# Fitting a nanobody to an HxlR-type protein

An aspartate on a helix of the target, an HTH hxlR-type domain-containing protein, sits among serines from the starting nanobody's CDR2 loop. Nearby lie an aromatic patch and several charged side chains.

Target sequence: MDDCLPSYTPLEDTGFGYTLSLINGKYKMIIMYWLYGKTVMRFNEMQRCIGNISFRTLSNTLKELERDGLIIRKEYPQIPPKVEYRLSERGQSLIPLLDMMCEWGEQNKPS

Starting nanobody: QVQLVESGGGLVQAGGSLRLSCAASGFTEGIGRMAWFRRAPGKEREFVAAISLSGSVTFYTDSVKGRFTISRDHAKNTVSLQMNSLRPEDTAVYYCAAVEMFKPARGESDFDYWGQGTRVTVSA

Backbone model:
Amino acid sequence: MDDCLPSYTPLEDTGFGYTLSLINGKYKMIIMYWLYGKTVMRFNEMQRCIGNISFRTLSNTLKELERDGLIIRKEYPQIPPKVEYRLSERGQSLIPLLDMMCEWGEQNKPS
Amino acid sequence: QVQLVESGGGLVQAGGSLRLSCAASGFTEGIGRMAWFRRAPGKEREFVAAISLSGSVTFYTDSVKGRFTISRDHAKNTVSLQMNSLRPEDTAVYYCAAVEMFKPARGESDFDYWGQGTRVTVSA
């Protein structure tokens, strides 16, 4: 006689859980939305636009986004050095989701 | 410094089509939601359509659903309104409006930037 199998999929094995693993956290979605809006940004520009974010937190968050293939870091061989960030194609494919979050928030947040 | 410039208005017969365009420039922090409003003779300005930052979410007033299509080109900072099956009651000055990224845009008073308008006249 066969036992009943669990009727659920662990969160980490779902498409929703996978997406959360990429964009979860206070700053990842905010950084991606800024990079979409401005196309290309430097580190100090991102720090200014986001506000209340430390150098260390922004640096670590950018490394995570790059590791996950959501942004591209490009360093230009010039003096002084120039480093730019932009969304990858994969990162851009997530922007419609962020738009839906924004629109839901606008419709539902208190006046 | 910030400018919204509409074009494409004119005179058209009922049942005809027009395409309005709005070019945006001078934004330093990026352009958020964009919208079209219109003012018919003797009436207050009313909402027509709006579009999200990426273009993936659109909104329409009921009287234009199925006839008008809003779209945007993020790279060119333009928004367009394709108006089909035009009716005499669509006669109005059409205004482009925009808000900076991360700013609220729930109603007319939330839009910070406005074009001068383009006139659309639909003859019977």

Every structure here, and every gain, loss or tie, is computed rather than measured. Each mutant is compared with the parent, the best design so far. Numbering runs sequentially along each chain, not by an antibody scheme.

## S52→H and R106→L

Binder S52 hydrogen-bonds to target D99 and touches E103, while R106 in CDR3 bonds to the backbone of target K109. What happens with histidine and leucine in their places?

Result: Predicted affinity is much lower, and no reliable pose emerges. Histidine may crowd D99, and leucine cannot replace arginine's hydrogen bond.

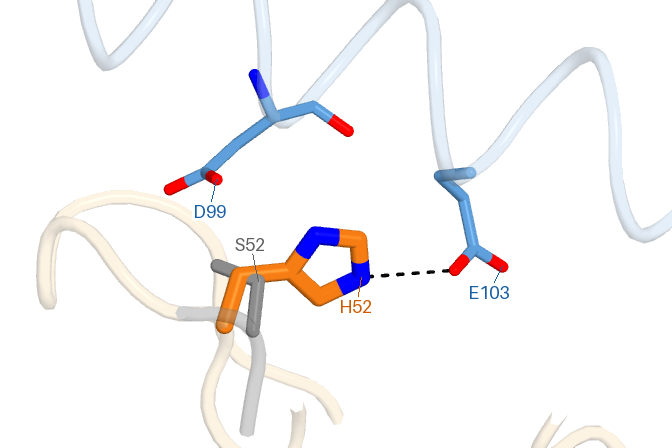
S52→H beside target D99 and E103, with the old side chain gray, the new one orange and target residues blue. Each close-up shows one of several predicted models, with close polar atoms joined by dashes; the text goes by what most predictions agree on, which may be fewer bonds.

## S54→K and F102→Y

Binder S54 rests against target Y36 and hydrogen-bonds to D99; F102 in CDR3 lies on target Y33 and W34. How do lysine and tyrosine compare?

Result: The calculation strongly disfavors the pair and finds no convincing placement. Lysine's length or tyrosine's hydroxyl could be hard to accommodate.

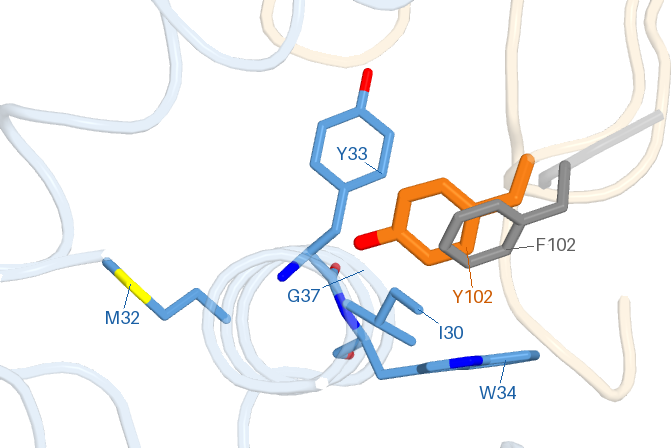
F102→Y laid onto the parent's pose, near target I30, Y33 and W34.

## M101→N and F102→Q

Binder M101 and F102 both cover target Y33 and W34, with M101 also reaching G37. Can polar amides serve here?

Result: This mutant is predicted to be highly deleterious and has no dependable pose. The aromatic patch probably needs hydrophobic cover.

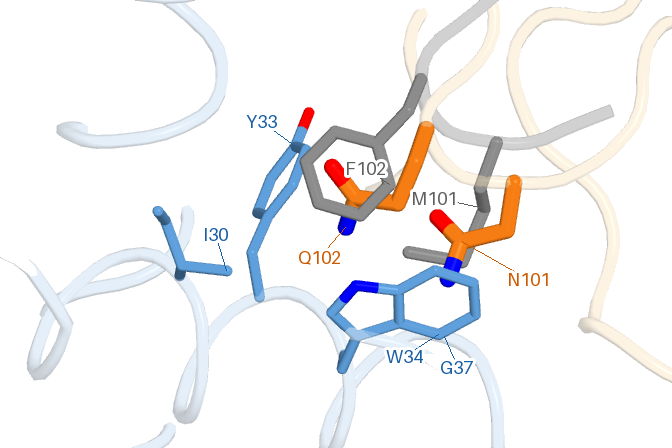
M101→N and F102→Q beside target I30, Y33, W34 and G37.

## S54→G

Binder S54 touches target Y36 and bonds to D99 through both hydroxyl and backbone. What does removing its side chain do?

Result: Predicted affinity is higher, and this mutant becomes the parent. G54 keeps the backbone bond, the backbones of binder G55 and S56 now also bond to D99, and binder L53 reaches target G37. Glycine likely lets the loop settle around the carboxylate, outweighing the lost hydroxyl.

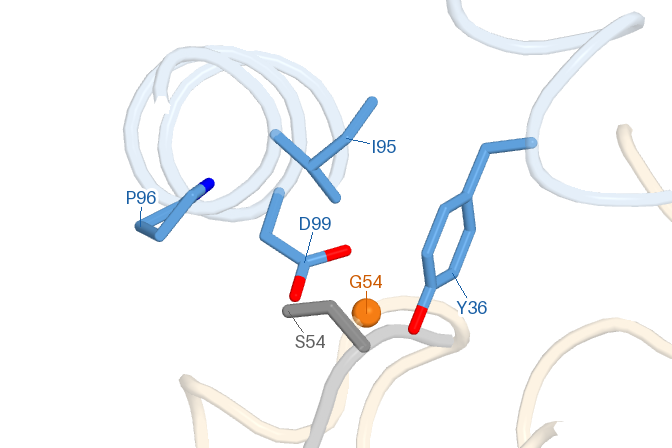
S54→G near target Y36, I95, P96 and D99.

## L53→M and G54→L

Binder L53 sits against target Y33, Y36 and G37, next to G54's backbone bond with D99. How do methionine and leucine fare?

Result: They are heavily disfavored by the calculation, leaving the binding mode unresolved. Leucine at 54 may obstruct the turn around D99, though its effect is not isolated.

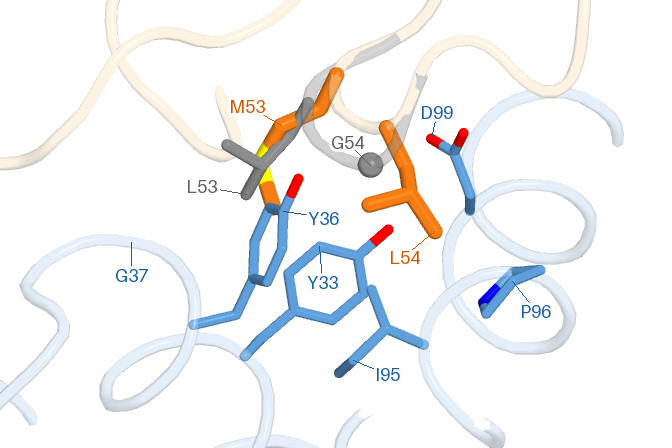
L53→M and G54→L near target Y33, Y36, G37 and D99.

## P104→S

P104 in CDR3 only grazes target E106. Does a hydroxyl make a difference?

Result: The mutation is predicted to be neutral, so the parent stands. Serine hydrogen-bonds to target E106 and K109, but perhaps these bonds merely replace ones to water.

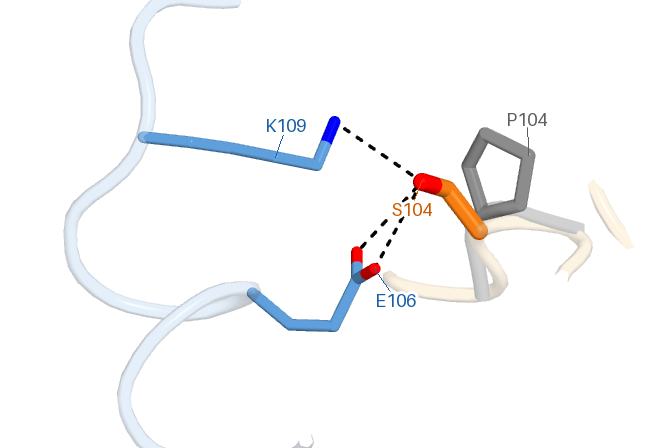
P104→S beside target E106 and K109.

## S56→Y

Binder S56 touches target P96 and bonds to D99 through side chain and backbone. What follows from an aromatic ring here?

Result: Predicted affinity is essentially unchanged, and serine stays. Tyrosine keeps the backbone bond and lies against target I95, P96 and D99, which may offset the lost side-chain bond.

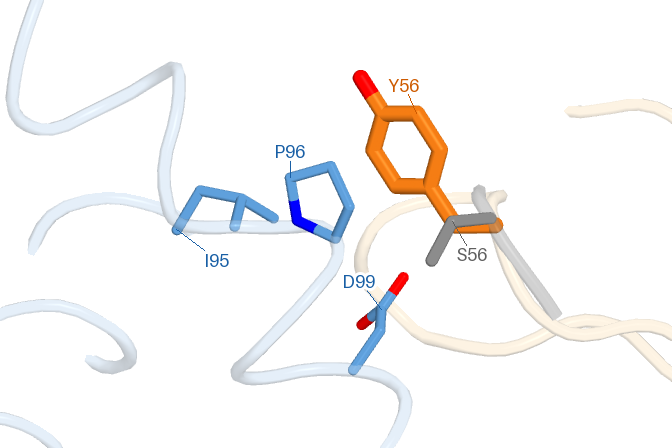
S56→Y beside target I95, P96 and D99.

## E29→D and F59→H

In the parent, E29 in CDR1 forms a salt bridge with target R48, and F59 in CDR2 leans on target E103. What do a shorter acid and a polar ring bring?

Result: The pair is predicted to be beneficial and is carried forward. D29 bridges target K38 and R48 and touches W34, while H59 hydrogen-bonds to E103. Both plausibly suit their charged neighbors better, but neither can be credited alone.

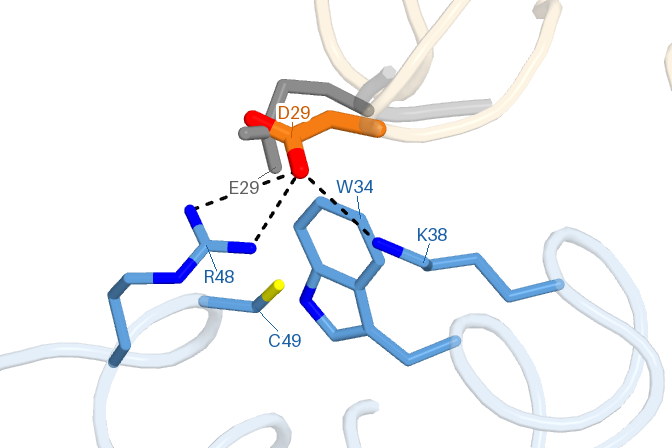
E29→D among target W34, K38, R48 and C49.

## G54→S and P104→S

Binder G54 offers its backbone to target D99, while P104 brushes target E106 and K109. What if both become serine?

Result: Predicted affinity is lower. S54 regains its earlier contacts and S104 bonds to E106 and K109, but binder G55 and S56 lose their backbone bonds to D99. Since P104→S alone is neutral, position 54 is the likelier cause.

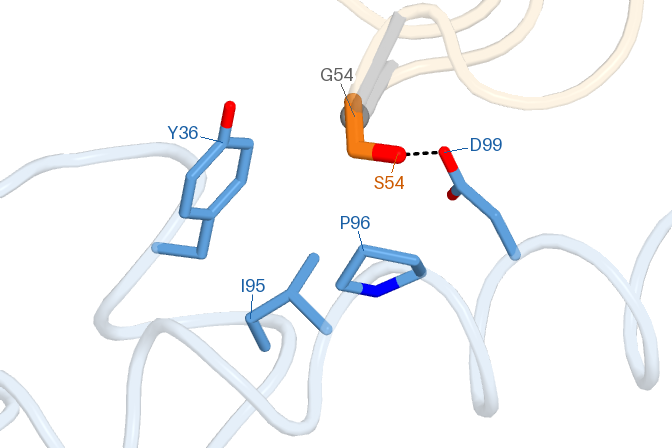
G54→S near target Y36, I95, P96 and D99.

## E100→G and P104→S

E100 in CDR3 has no lasting contact with the target, and binder P104 only skims E106 and K109. How does this combination behave?

Result: The calculation favors it, and both mutations join the parent. S104 bonds to target E106 and K109, while G100 still lacks a partner. Binder H59, F102 and R106 gain packing against target E103, I30 and K109, respectively, as binder D29 leaves W34. Glycine may let CDR3 reseat itself, although it is not tested without the serine.

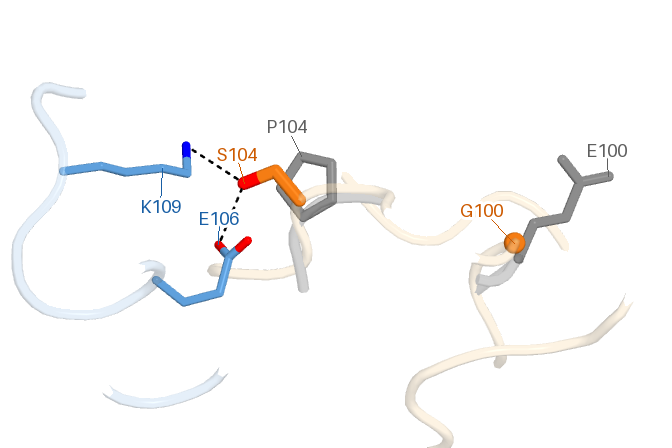
E100→G and P104→S with target E106 and K109.

## S52→E and G55→P

Binder S52 and the G55 backbone both hydrogen-bond to target D99. Can glutamate and proline take over?

Result: Predicted affinity is far lower, with no credible pose. Glutamate probably repels D99, and proline has no backbone NH to donate.

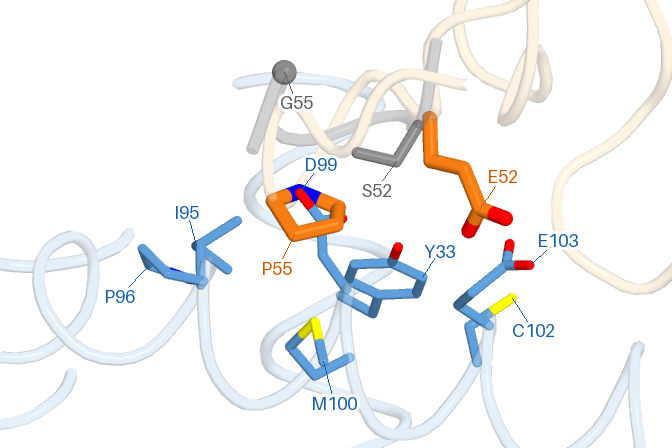
S52→E and G55→P laid onto the parent's pose, near target P96, D99 and E103.

## L53→M and G54→S

Binder L53 contacts target Y33, Y36 and G37, and G54 bonds to target D99. What happens when methionine is paired with serine?

Result: The combination is predicted to be deleterious. M53 keeps leucine's partners, and S54 adds contacts with Y36 and D99. However, binder G55 and S56 again lose their backbone bonds, and D29 loses target R48. The recurring pattern suggests that serine at 54 disturbs the loop.

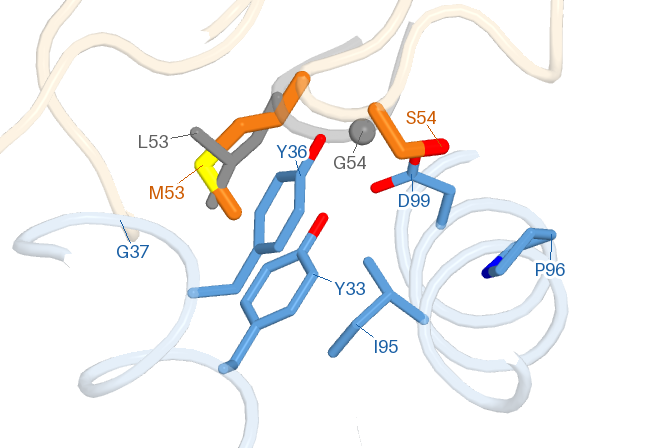
L53→M and G54→S near target Y33, Y36, G37 and D99.

## R33→G and H59→F

Binder R33 in CDR1 forms a salt bridge with target E103, which also hydrogen-bonds to binder H59. What comes of removing both polar groups?

Result: The calculation shows no clear preference, and the parent is kept. G33 has no stable contact, while F59 still rests on E103. Binder S104 now bonds to E103 and R106 to target Q107, possibly compensating for these losses and others, including the bridge from binder D29 to K38.

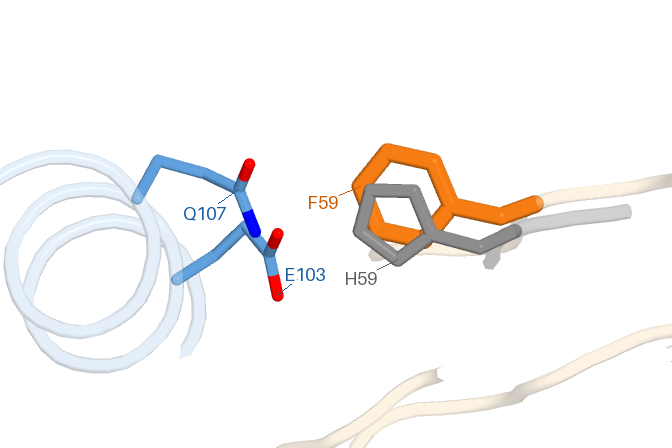
H59→F beside target E103 and Q107.

## G107→R

G107 in CDR3 makes no consistent contact with the target. Does a long, positive side chain matter here?

Result: Predicted affinity stays about level, and glycine remains. Arginine scarcely reaches target S111, and binder R106 stops packing against K109. The new charge apparently finds no useful partner.

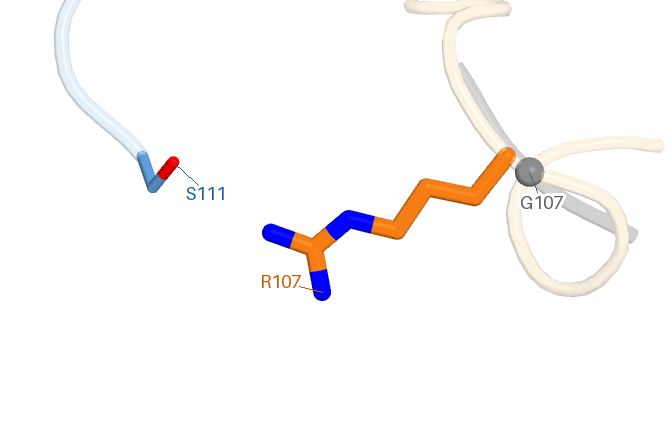
G107→R near target S111.

## G55→Y and H59→N

Binder G55 bonds through its backbone to target D99, and H59 touches and bonds to target E103. How do tyrosine and asparagine perform?

Result: The calculation strongly disfavors this mutant, which adopts a different pose. Y55 meets target Y36, T39, L87 and Q92 and bonds to the L87 backbone, while N59 has no regular partner. The bulky ring may displace the loop from D99.

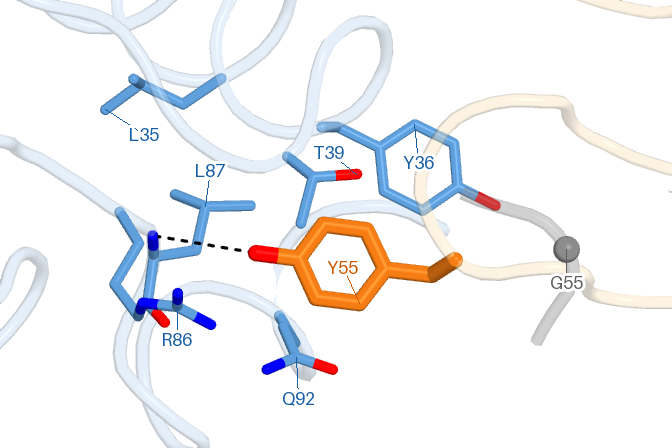
G55→Y with the parent laid onto the new pose, near target Y36, T39, L87 and Q92.

## S52→K and M101→Y

Binder S52 bonds to target D99, and M101 covers target Y33, W34 and G37. What about a positive charge by the acid and a ring by the aromatics?

Result: Predicted affinity is much lower, and no trustworthy pose remains to explain why. Both side chains may simply be too large.

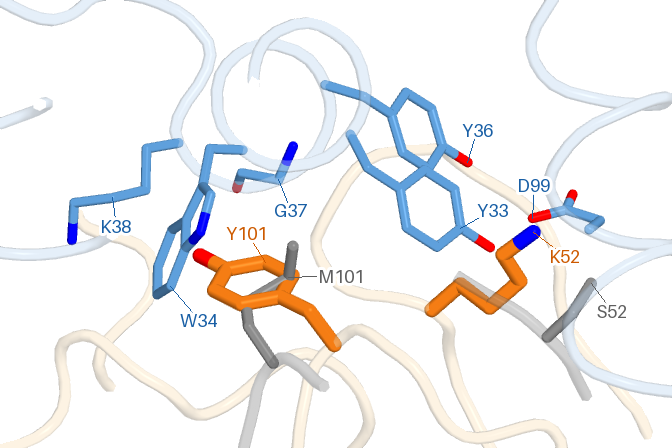
S52→K and M101→Y near target Y33, W34, G37 and D99.

## The final design and the target's preferences

The best design carries E29→D, S54→G, F59→H, E100→G and P104→S. Its modelled interface is confident, and its predicted affinity is much higher than the starting nanobody's.

Final nanobody: QVQLVESGGGLVQAGGSLRLSCAASGFTDGIGRMAWFRRAPGKEREFVAAISLGGSVTHYTDSVKGRFTISRDHAKNTVSLQMNSLRPEDTAVYYCAAVGMFKSARGESDFDYWGQGTRVTVSA

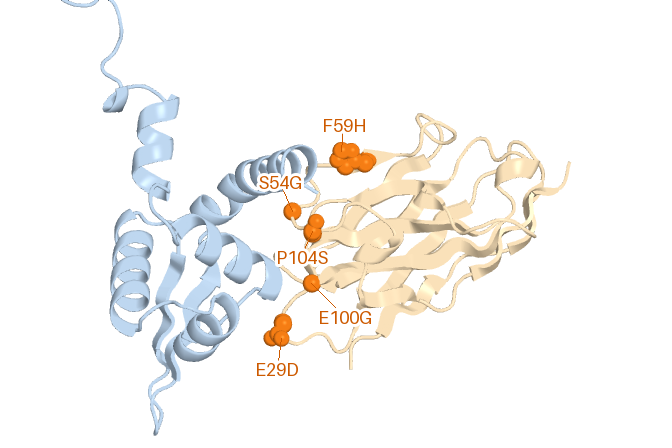
The final complex, with the target pale blue, the binder pale orange and side chains that differ from the start as orange spheres.

The predictions favor a compact CDR2 that cups target D99 with backbone hydrogen bonds, using serine at binder position 52 and glycines at 54 and 55. Position 56 also tolerates tyrosine. Hydrophobic binder residues L53, M101 and F102 cover the target's Y33, W34 and Y36 patch.

Around this core, two pairs are favored. Binder D29 and H59 face target K38/R48 and E103, respectively, while a flexible G100 accompanies S104, which bonds to target E106 and K109.

The calculations argue against bulk at binder positions 52, 54 and 55, proline at 55, and polar amides at 101 and 102, though most of this evidence comes from double mutants. An added hydrogen bond alone does not guarantee higher predicted affinity.